Side-chain replacements in a nanobody against an actinomycete kinase

The target was a serine/threonine protein kinase from Actinomycetes: MNFLKKALAVGCATAAALAVTPATGNAASSPIAACGGGSYHQIDSHKLGNVATVYLLYNGTTNCVVTWRTNPGNPIRLLAAIAKQKSSGSIGPYINDDDKYTTYAGPVKVDAPGTCIDWGGGVTLNGVWTVWYDGPSHCG

The starting nanobody (numbered sequentially along the chain) was: QLQLVESGGGLVQAGGSMRLSCAASGSVKNDPMGWHRQAPGKQRELVAAIIHDLLLYDDSVKGRFTISRDNTKNTVYLQMNSLKVEDTAVYYCARFSYAAVRFAYWGQGTQVTVSS

Predicted structure:
Amino acid sequence: MNFLKKALAVGCATAAALAVTPATGNAASSPIAACGGGSYHQIDSHKLGNVATVYLLYNGTTNCVVTWRTNPGNPIRLLAAIAKQKSSGSIGPYINDDDKYTTYAGPVKVDAPGTCIDWGGGVTLNGVWTVWYDGPSHCG
Amino acid sequence: QLQLVESGGGLVQAGGSMRLSCAASGSVKNDPMGWHRQAPGKQRELVAAIIHDLLLYDDSVKGRFTISRDNTKNTVYLQMNSLKVEDTAVYYCARFSYAAVRFAYWGQGTQVTVSS
Repeated sequence: MNFLKKALAVGCATAAALAVTPATGNAASSPIAACGGGSYHQIDSHKLGNVATVYLLYNGTTNCVVTWRTNPGNPIRLLAAIAKQKSSGSIGPYINDDDKYTTYAGPVKVDAPGTCIDWGGGVTLNGVWTVWYDGPSHCG
Repeated sequence: QLQLVESGGGLVQAGGSMRLSCAASGSVKNDPMGWHRQAPGKQRELVAAIIHDLLLYDDSVKGRFTISRDNTKNTVYLQMNSLKVEDTAVYYCARFSYAAVRFAYWGQGTQVTVSS
């Protein structure tokens, strides 16, 4: 019996919620693969100390963020987050993934051709929950 | 120059509630803002952050603390409920620095002491 329908492909983020779902154990092998492969390519990154890197990837239409650990291991809290600028000029809403992961958080995505984005991530760095973000940026 | 002034700290019994305020001398409407705390002998740690509509909390305070802001008053709040002795610290309001790409502009702090 396949119970993977009861499990998400990512870690069980909302243990307090019942809905669903342990990680499937099937993790992507790279930030590009995590964003869906194909024509995605890295357009920016930011290192969170030597513990993780926030990657920004783009395929011509969609911006994708993953926060990838330098050394995968026991689950630690990771954040991946992205938002686009609305026509009003304000940023939001944010789409985020904030949970404990062995390898990476995300993917989180927005379609923002010709529009600015905010993007960012977080990791526990030297025992301290640390968050970084950039924006508005990448407005093309 | 932007100034951040924290208020609302003091002595409170465990299980109690307290609201911290951070008054900014100018607009912080578009800026990521955060509350950090530092207990004696420990590193300053992020407690909560507000980035537009994104709210982030340290795991130790999630469900007990709420960050919010009122842009008409240039003020950021931290509502702290179900306080524990472990929440005793100096609490700092901070603004994100785009130039330094981290929280870097700090208030002077307000002491919160939770007694058993």

All structures and binding effects here were computed, and it would take experiments to confirm them.

1. The first candidate combined Asn30Trp, Ile51Met and Asp53Met. Asn30 in CDR1 had no lasting contact, while in CDR2 Ile51 lay against target Tyr94 and Tyr133, and Asp53 touched target Pro93 and hydrogen-bonded to the Tyr94 backbone. The predicted binding outlook was strongly negative, so the starting design remained the parent. No reliable bound arrangement emerged, and the effects of the replacements could not be separated.

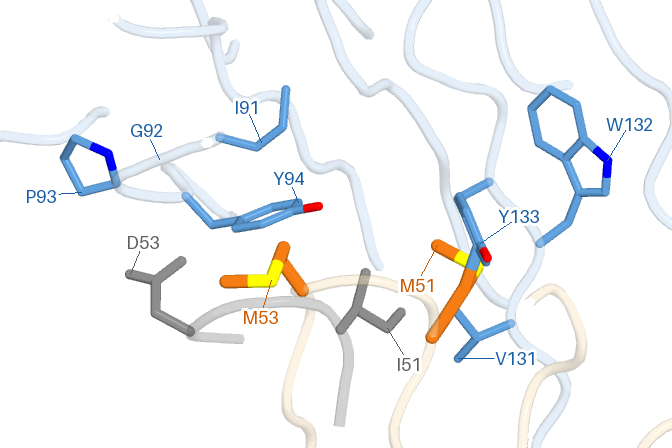
Ile51Met and Asp53Met are shown near target Pro93, Tyr94 and Tyr133, with old side chains gray, new ones orange and target residues blue. These views use one predicted model apiece and draw its polar contacts as dashes; a bond that most other predictions lack is treated as absent in the text.

2. Tyr98His changed a CDR3 residue that rested on target Tyr133 and hydrogen-bonded to it. Applied to this binder, it was predicted to benefit binding, and the candidate became the parent. Histidine kept both interactions, so the contacts did not explain the gain, though a smaller polar ring may have fitted more comfortably.

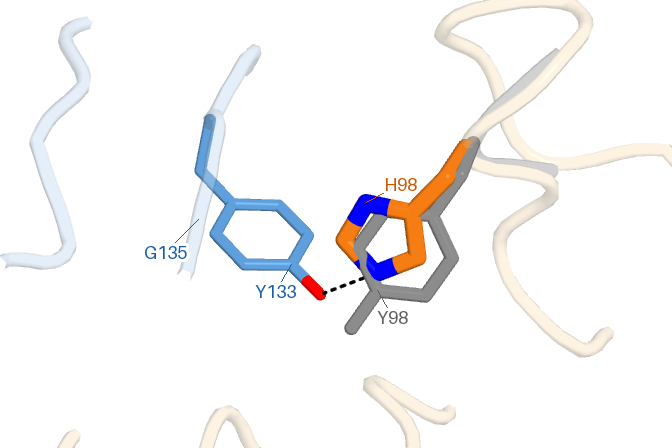
Tyr98His is shown with target Tyr133 and Gly135.

3. Ile51Phe, Asp58Gln and His98Met came together. Ile51 had touched target Tyr94 and Tyr133, Asp58 in CDR2 had grazed target Arg77 and Trp129, and His98 had bonded to target Tyr133. The computed verdict was greatly reduced binding. The complex could not be modelled with confidence, leaving crowding at position 51 and loss of the histidine's hydrogen bond as guesses.

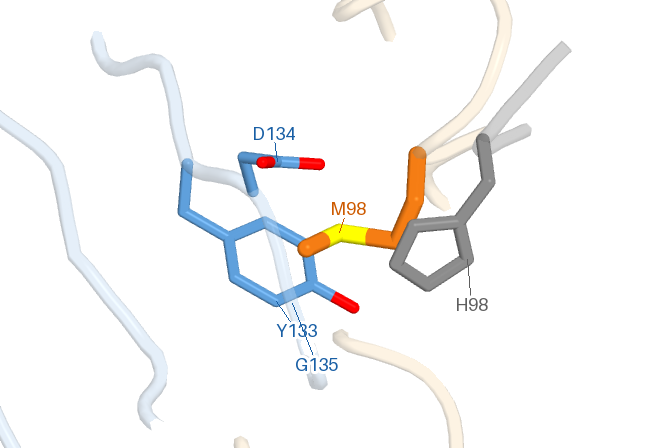
His98Met is overlaid on the parent's pose near target Tyr133, Asp134 and Gly135.

4. This candidate carried Leu56Phe, Asp58Tyr and Val101Phe. Leu56 in CDR2 had sat against target Leu79 and Val131, Asp58 had brushed target Arg77 and Trp129, and Val101 in CDR3 had met target Trp132. The modelled outlook for binding was very poor. There was no trustworthy pose, but three added aromatic rings may have been more bulk than the interface could accept.

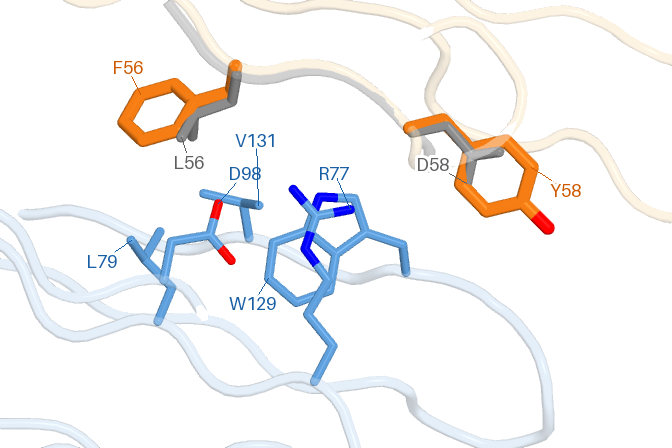
Leu56Phe and Asp58Tyr are overlaid on the parent's pose beside target Arg77, Leu79, Trp129 and Val131.

5. Leu56Ile altered only the branching of the side chain that touched target Leu79 and Val131. It was predicted to be detrimental to binding. Isoleucine kept target Val131 but exchanged Leu79 for Trp129. Shape therefore seemed to matter as well as hydrophobicity, with leucine's branch, farther from the backbone, perhaps better placed to reach Leu79.

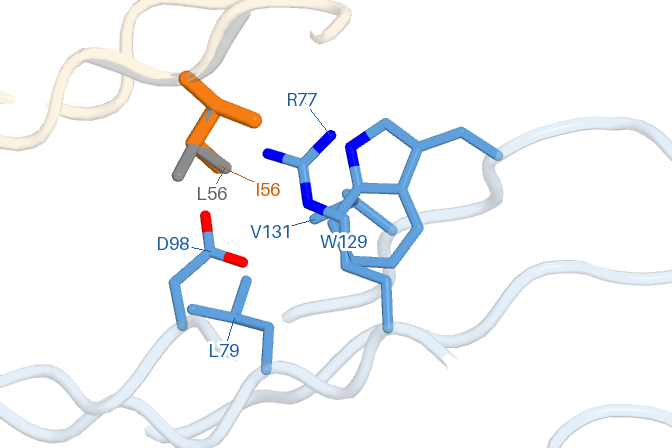
Leu56Ile is shown among target Leu79, Trp129 and Val131.

6. Phe96Leu replaced a CDR3 ring that leaned on target Tyr133. The computed verdict was essentially unchanged binding, and the parent was kept. Leucine made no persistent contact, and binder Val101 also lost touch with target Trp132, suggesting that neither interaction contributed much.

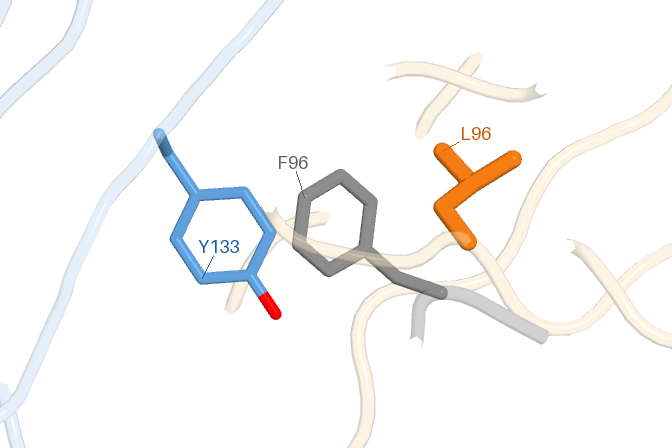
Phe96Leu is shown beside target Tyr133.

7. His52Arg, Tyr57Arg and Phe96Tyr were combined. In CDR2, His52 had contacted target Ile91 and Tyr94, and the Tyr57 backbone had hydrogen-bonded to target Arg77; Phe96 had touched target Tyr133. The predicted binding outlook was sharply negative. Arg52 kept its neighbors, adding a salt bridge to target Asp118 and a hydrogen bond to the Gly135 backbone, and Arg57 kept its backbone bond. However, Tyr96 had no stable contact, binder Asp59 lost its salt bridge to target Arg77, and binder His98 and Val101 lost their packing. The losses apparently outweighed the attractive new salt bridge.

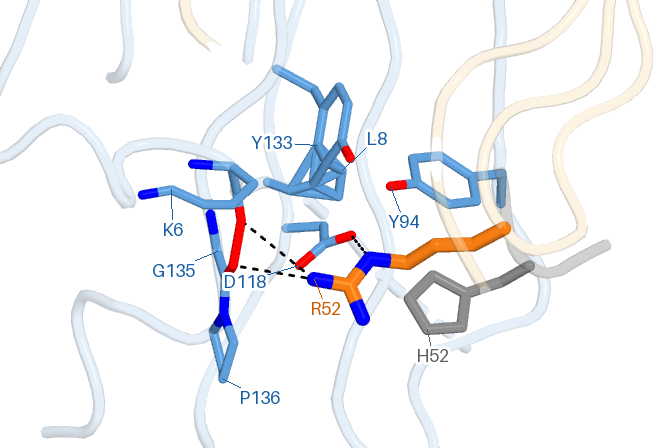
His52Arg is shown with target Tyr94, Asp118 and Gly135.

8. Leu54Met changed a CDR2 residue lying against target Tyr94 and Asn96. On this parent it was predicted to be neutral for binding and was not carried forward. The longer methionine also reached target Ala81, but binder Ile51 and Phe96 came away from target Tyr133, and Val101 from target Trp132. These effects may have cancelled.

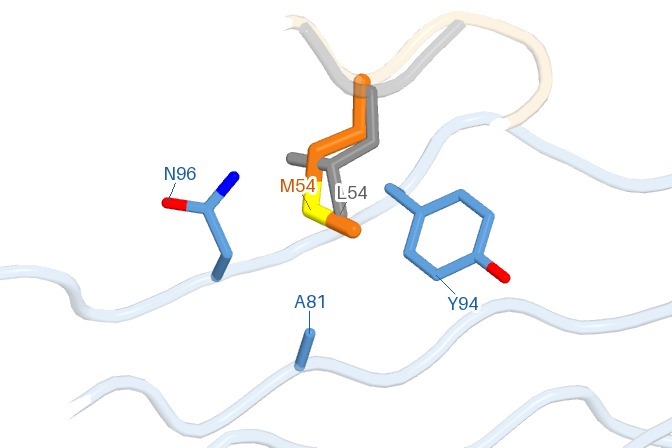
Leu54Met is shown with target Ala81, Tyr94 and Asn96.

9. Tyr57Phe removed the hydroxyl from a residue whose backbone bonded to target Arg77. The modelled verdict was about the same binding, so tyrosine stayed. The backbone bond survived, and the hydroxyl appeared dispensable.

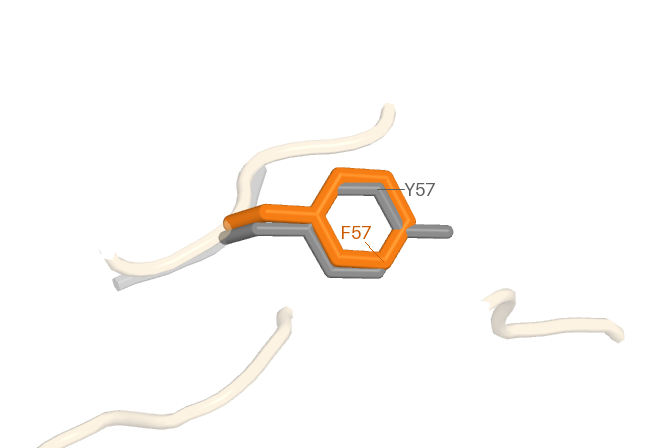
Tyr57Phe is shown with no target residue near enough to draw.

10. Asp53Arg reversed the charge of a residue that nestled against target Pro93 and Tyr94 and bonded to the latter's backbone. The computed binding outlook was strongly negative. No dependable pose was found. A short carboxylate can accept a hydrogen bond from a backbone NH, a job that the long, hydrogen-donating arginine probably could not take over.

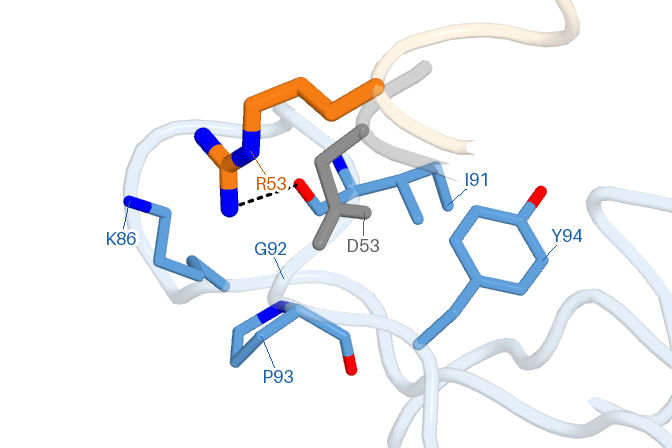
Asp53Arg is shown near target Lys86, Pro93 and Tyr94.

11. Asp53Ile, Leu54Ser and His98Glu were made together. Asp53 had engaged target Pro93 and Tyr94, Leu54 target Tyr94 and Asn96, and His98 target Tyr133. The set was predicted to be highly detrimental to binding. The nanobody's placement was uncertain; losing the aspartate's hydrogen bond was a plausible cause, but the other replacements could have contributed.

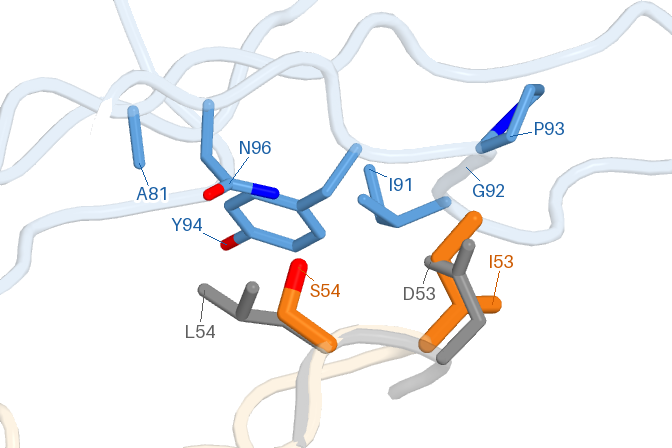
Asp53Ile and Leu54Ser are overlaid on the parent's pose near target Pro93, Tyr94 and Asn96.

12. Val101Gly removed the CDR3 side chain that touched target Trp132. The computed verdict was improved binding, and this candidate, which retained His98, became the parent. Glycine only skimmed Trp132, framework Gln43 gained a hydrogen bond to the backbone of target Asn126, and binder Leu56 lost target Val131. Less bulk or more backbone freedom may have let the nanobody settle differently.

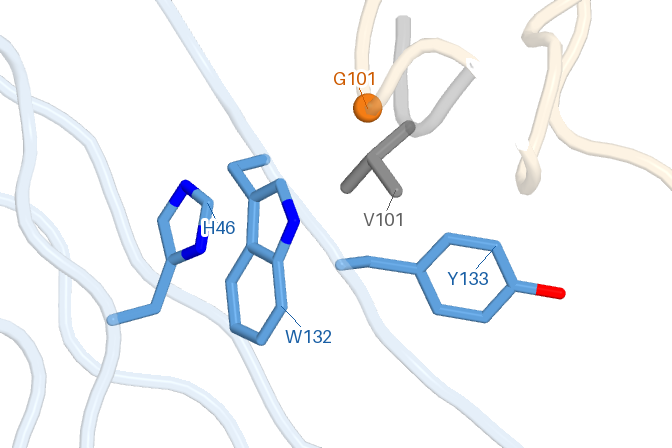
Val101Gly is shown with target His46, Trp132 and Tyr133.

13. This candidate had Pro32His, Leu54Met and His98Met. Pro32 in CDR1 and His98 had both rested on target Tyr133, and Leu54 on target Tyr94 and Asn96. The predicted outlook was much weaker binding. Those contacts persisted, with Met54 adding target Ala81 and Tyr133, and Met98 adding target Asp134 and Gly135. Meanwhile binder Gln43 lost its hydrogen bond and Asp53 its packing against target Tyr94. Leu54Met alone had been neutral on an earlier parent, which cast suspicion on the other replacements or on the combination.

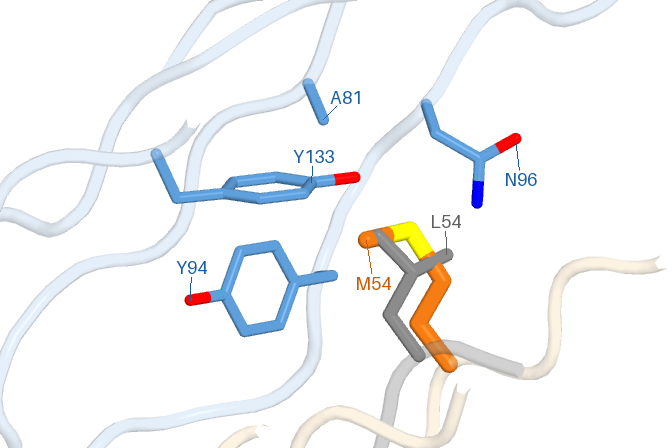
Leu54Met is shown among target Ala81, Tyr94, Asn96 and Tyr133.

14. Tyr57Asp put a small acid at the position whose backbone bonded to target Arg77. Applied to the parent, it was predicted to harm binding. The bond remained, so the contacts offered no explanation. Since phenylalanine had been tolerated, the ring may have helped support the binder's own structure.

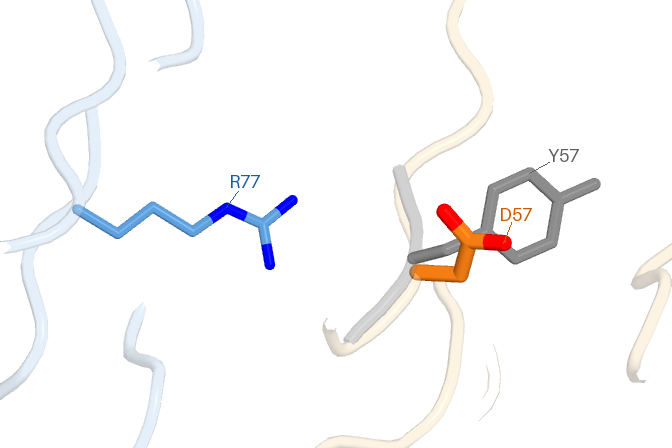
Tyr57Asp is shown beside target Arg77.

15. Asp53Leu placed a similarly sized, nonpolar side chain where aspartate had met target Pro93 and bonded to the Tyr94 backbone. The modelled verdict was severely reduced binding. As with every other replacement here, no convincing complex formed, which pointed to a need for the carboxylate's hydrogen bond.

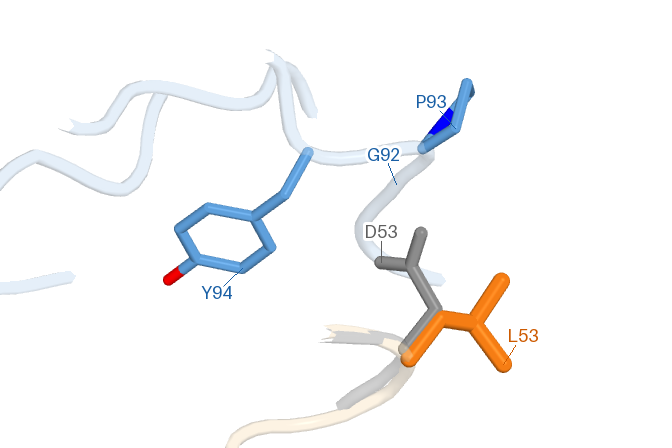
Asp53Leu is overlaid on the parent's pose beside target Gly92, Pro93 and Tyr94.

16. His52Glu replaced a residue that touched target Ile91 and Tyr94 and, in this parent, hydrogen-bonded to target Asp118. The computed binding outlook was strongly negative. Glutamate kept the packing but brought its negative charge close to Asp118, and binder Asp53 no longer packed against target Tyr94. Repulsion between the acids was the likely reason.

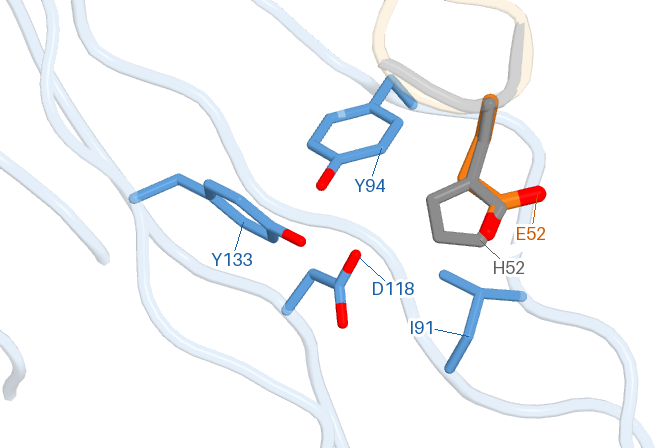
His52Glu is shown with target Ile91, Tyr94 and Asp118.

17. Leu54Val, Tyr57Ile and Gly101Ser came as a set. Leu54 had contacted target Tyr94 and Asn96, the Tyr57 backbone had bonded to target Arg77, and Gly101 had scarcely reached target Trp132. Together they were predicted to be very damaging to binding. With no credible pose the cause stayed open, although two beta-branched residues might have distorted CDR2.

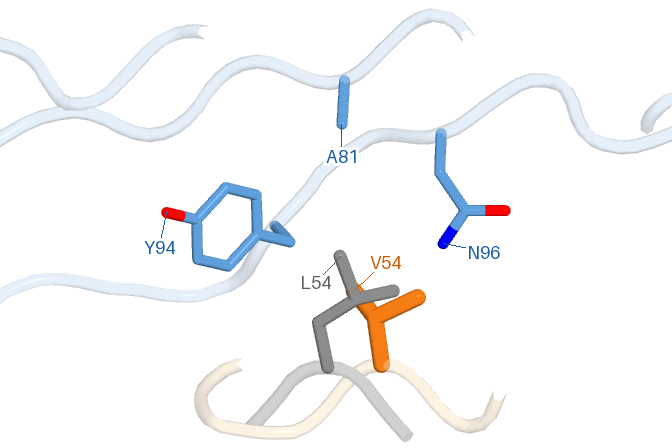
Leu54Val is shown near target Ala81, Tyr94 and Asn96.

18. Pro32Leu, Ile51Leu and His52Asn were combined. Pro32 had touched target Tyr133, Ile51 target Tyr94 and Tyr133, and His52 target Ile91, Tyr94 and Asp118. The computed verdict was improved binding, and all three were kept. Both leucines preserved their positions' contacts, while Asn52 retained only target Tyr94. Binder His98 gained a hydrogen bond to the backbone of target Tyr133, and Gln43 lost its bond to target Asn126. The fit around the two tyrosines may have improved, but no single replacement could be credited.

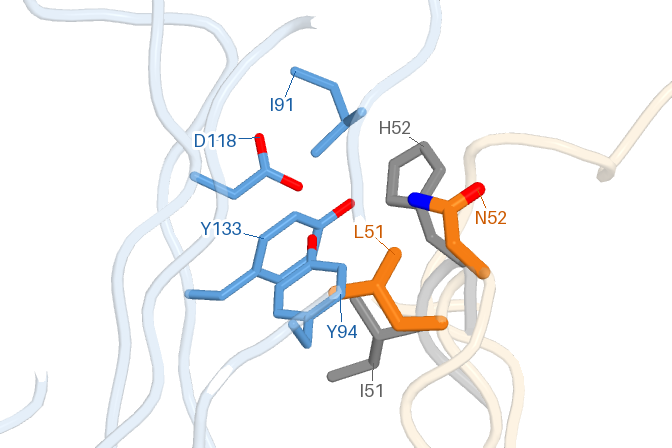
His52Asn and Ile51Leu are shown with target Ile91, Tyr94, Asp118 and Tyr133.

The top-ranked design carried Pro32Leu, Ile51Leu, His52Asn, Tyr98His and Val101Gly, and was predicted to bind far better than the start: QLQLVESGGGLVQAGGSMRLSCAASGSVKNDLMGWHRQAPGKQRELVAAILNDLLLYDDSVKGRFTISRDNTKNTVYLQMNSLKVEDTAVYYCARFSHAAGRFAYWGQGTQVTVSS

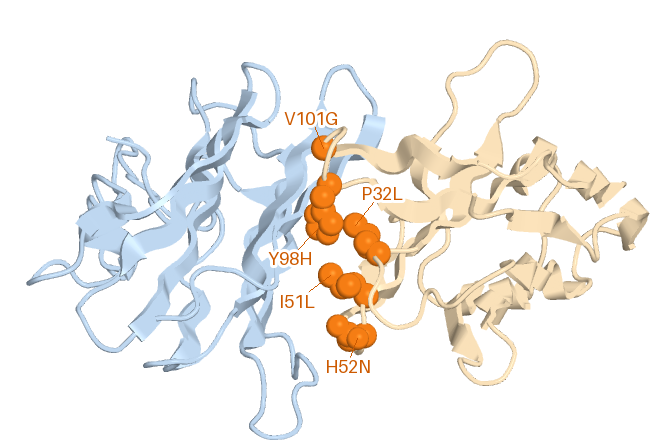
The final complex is shown with the target pale blue, the binder pale orange and side chains that differ from the start as orange spheres.

Overall, the predictions favored a binder fitted around target Tyr94 and Tyr133. The clearest requirement was binder Asp53, bonded to the Tyr94 backbone. Leucines at binder positions 32, 51 and 54 supplied moderately sized hydrophobic packing against the tyrosines, and His98 offered target Tyr133 a compact ring that could also hydrogen-bond. Neutral, polar Asn or His suited position 52, leucine was preferred to isoleucine at 56, either Tyr or Phe served at 57, and glycine beat valine at 101. Binder Gln43, Leu46 and Phe103 covered the patch formed by target Val128, Trp129 and Val131, but were never varied.

The predictions argued against replacing binder Asp53, placing an acid at 52 or 57 and, less certainly, adding several bulky rings at once. Extra contacts, even a salt bridge, were no guarantee of better predicted binding when others were lost elsewhere.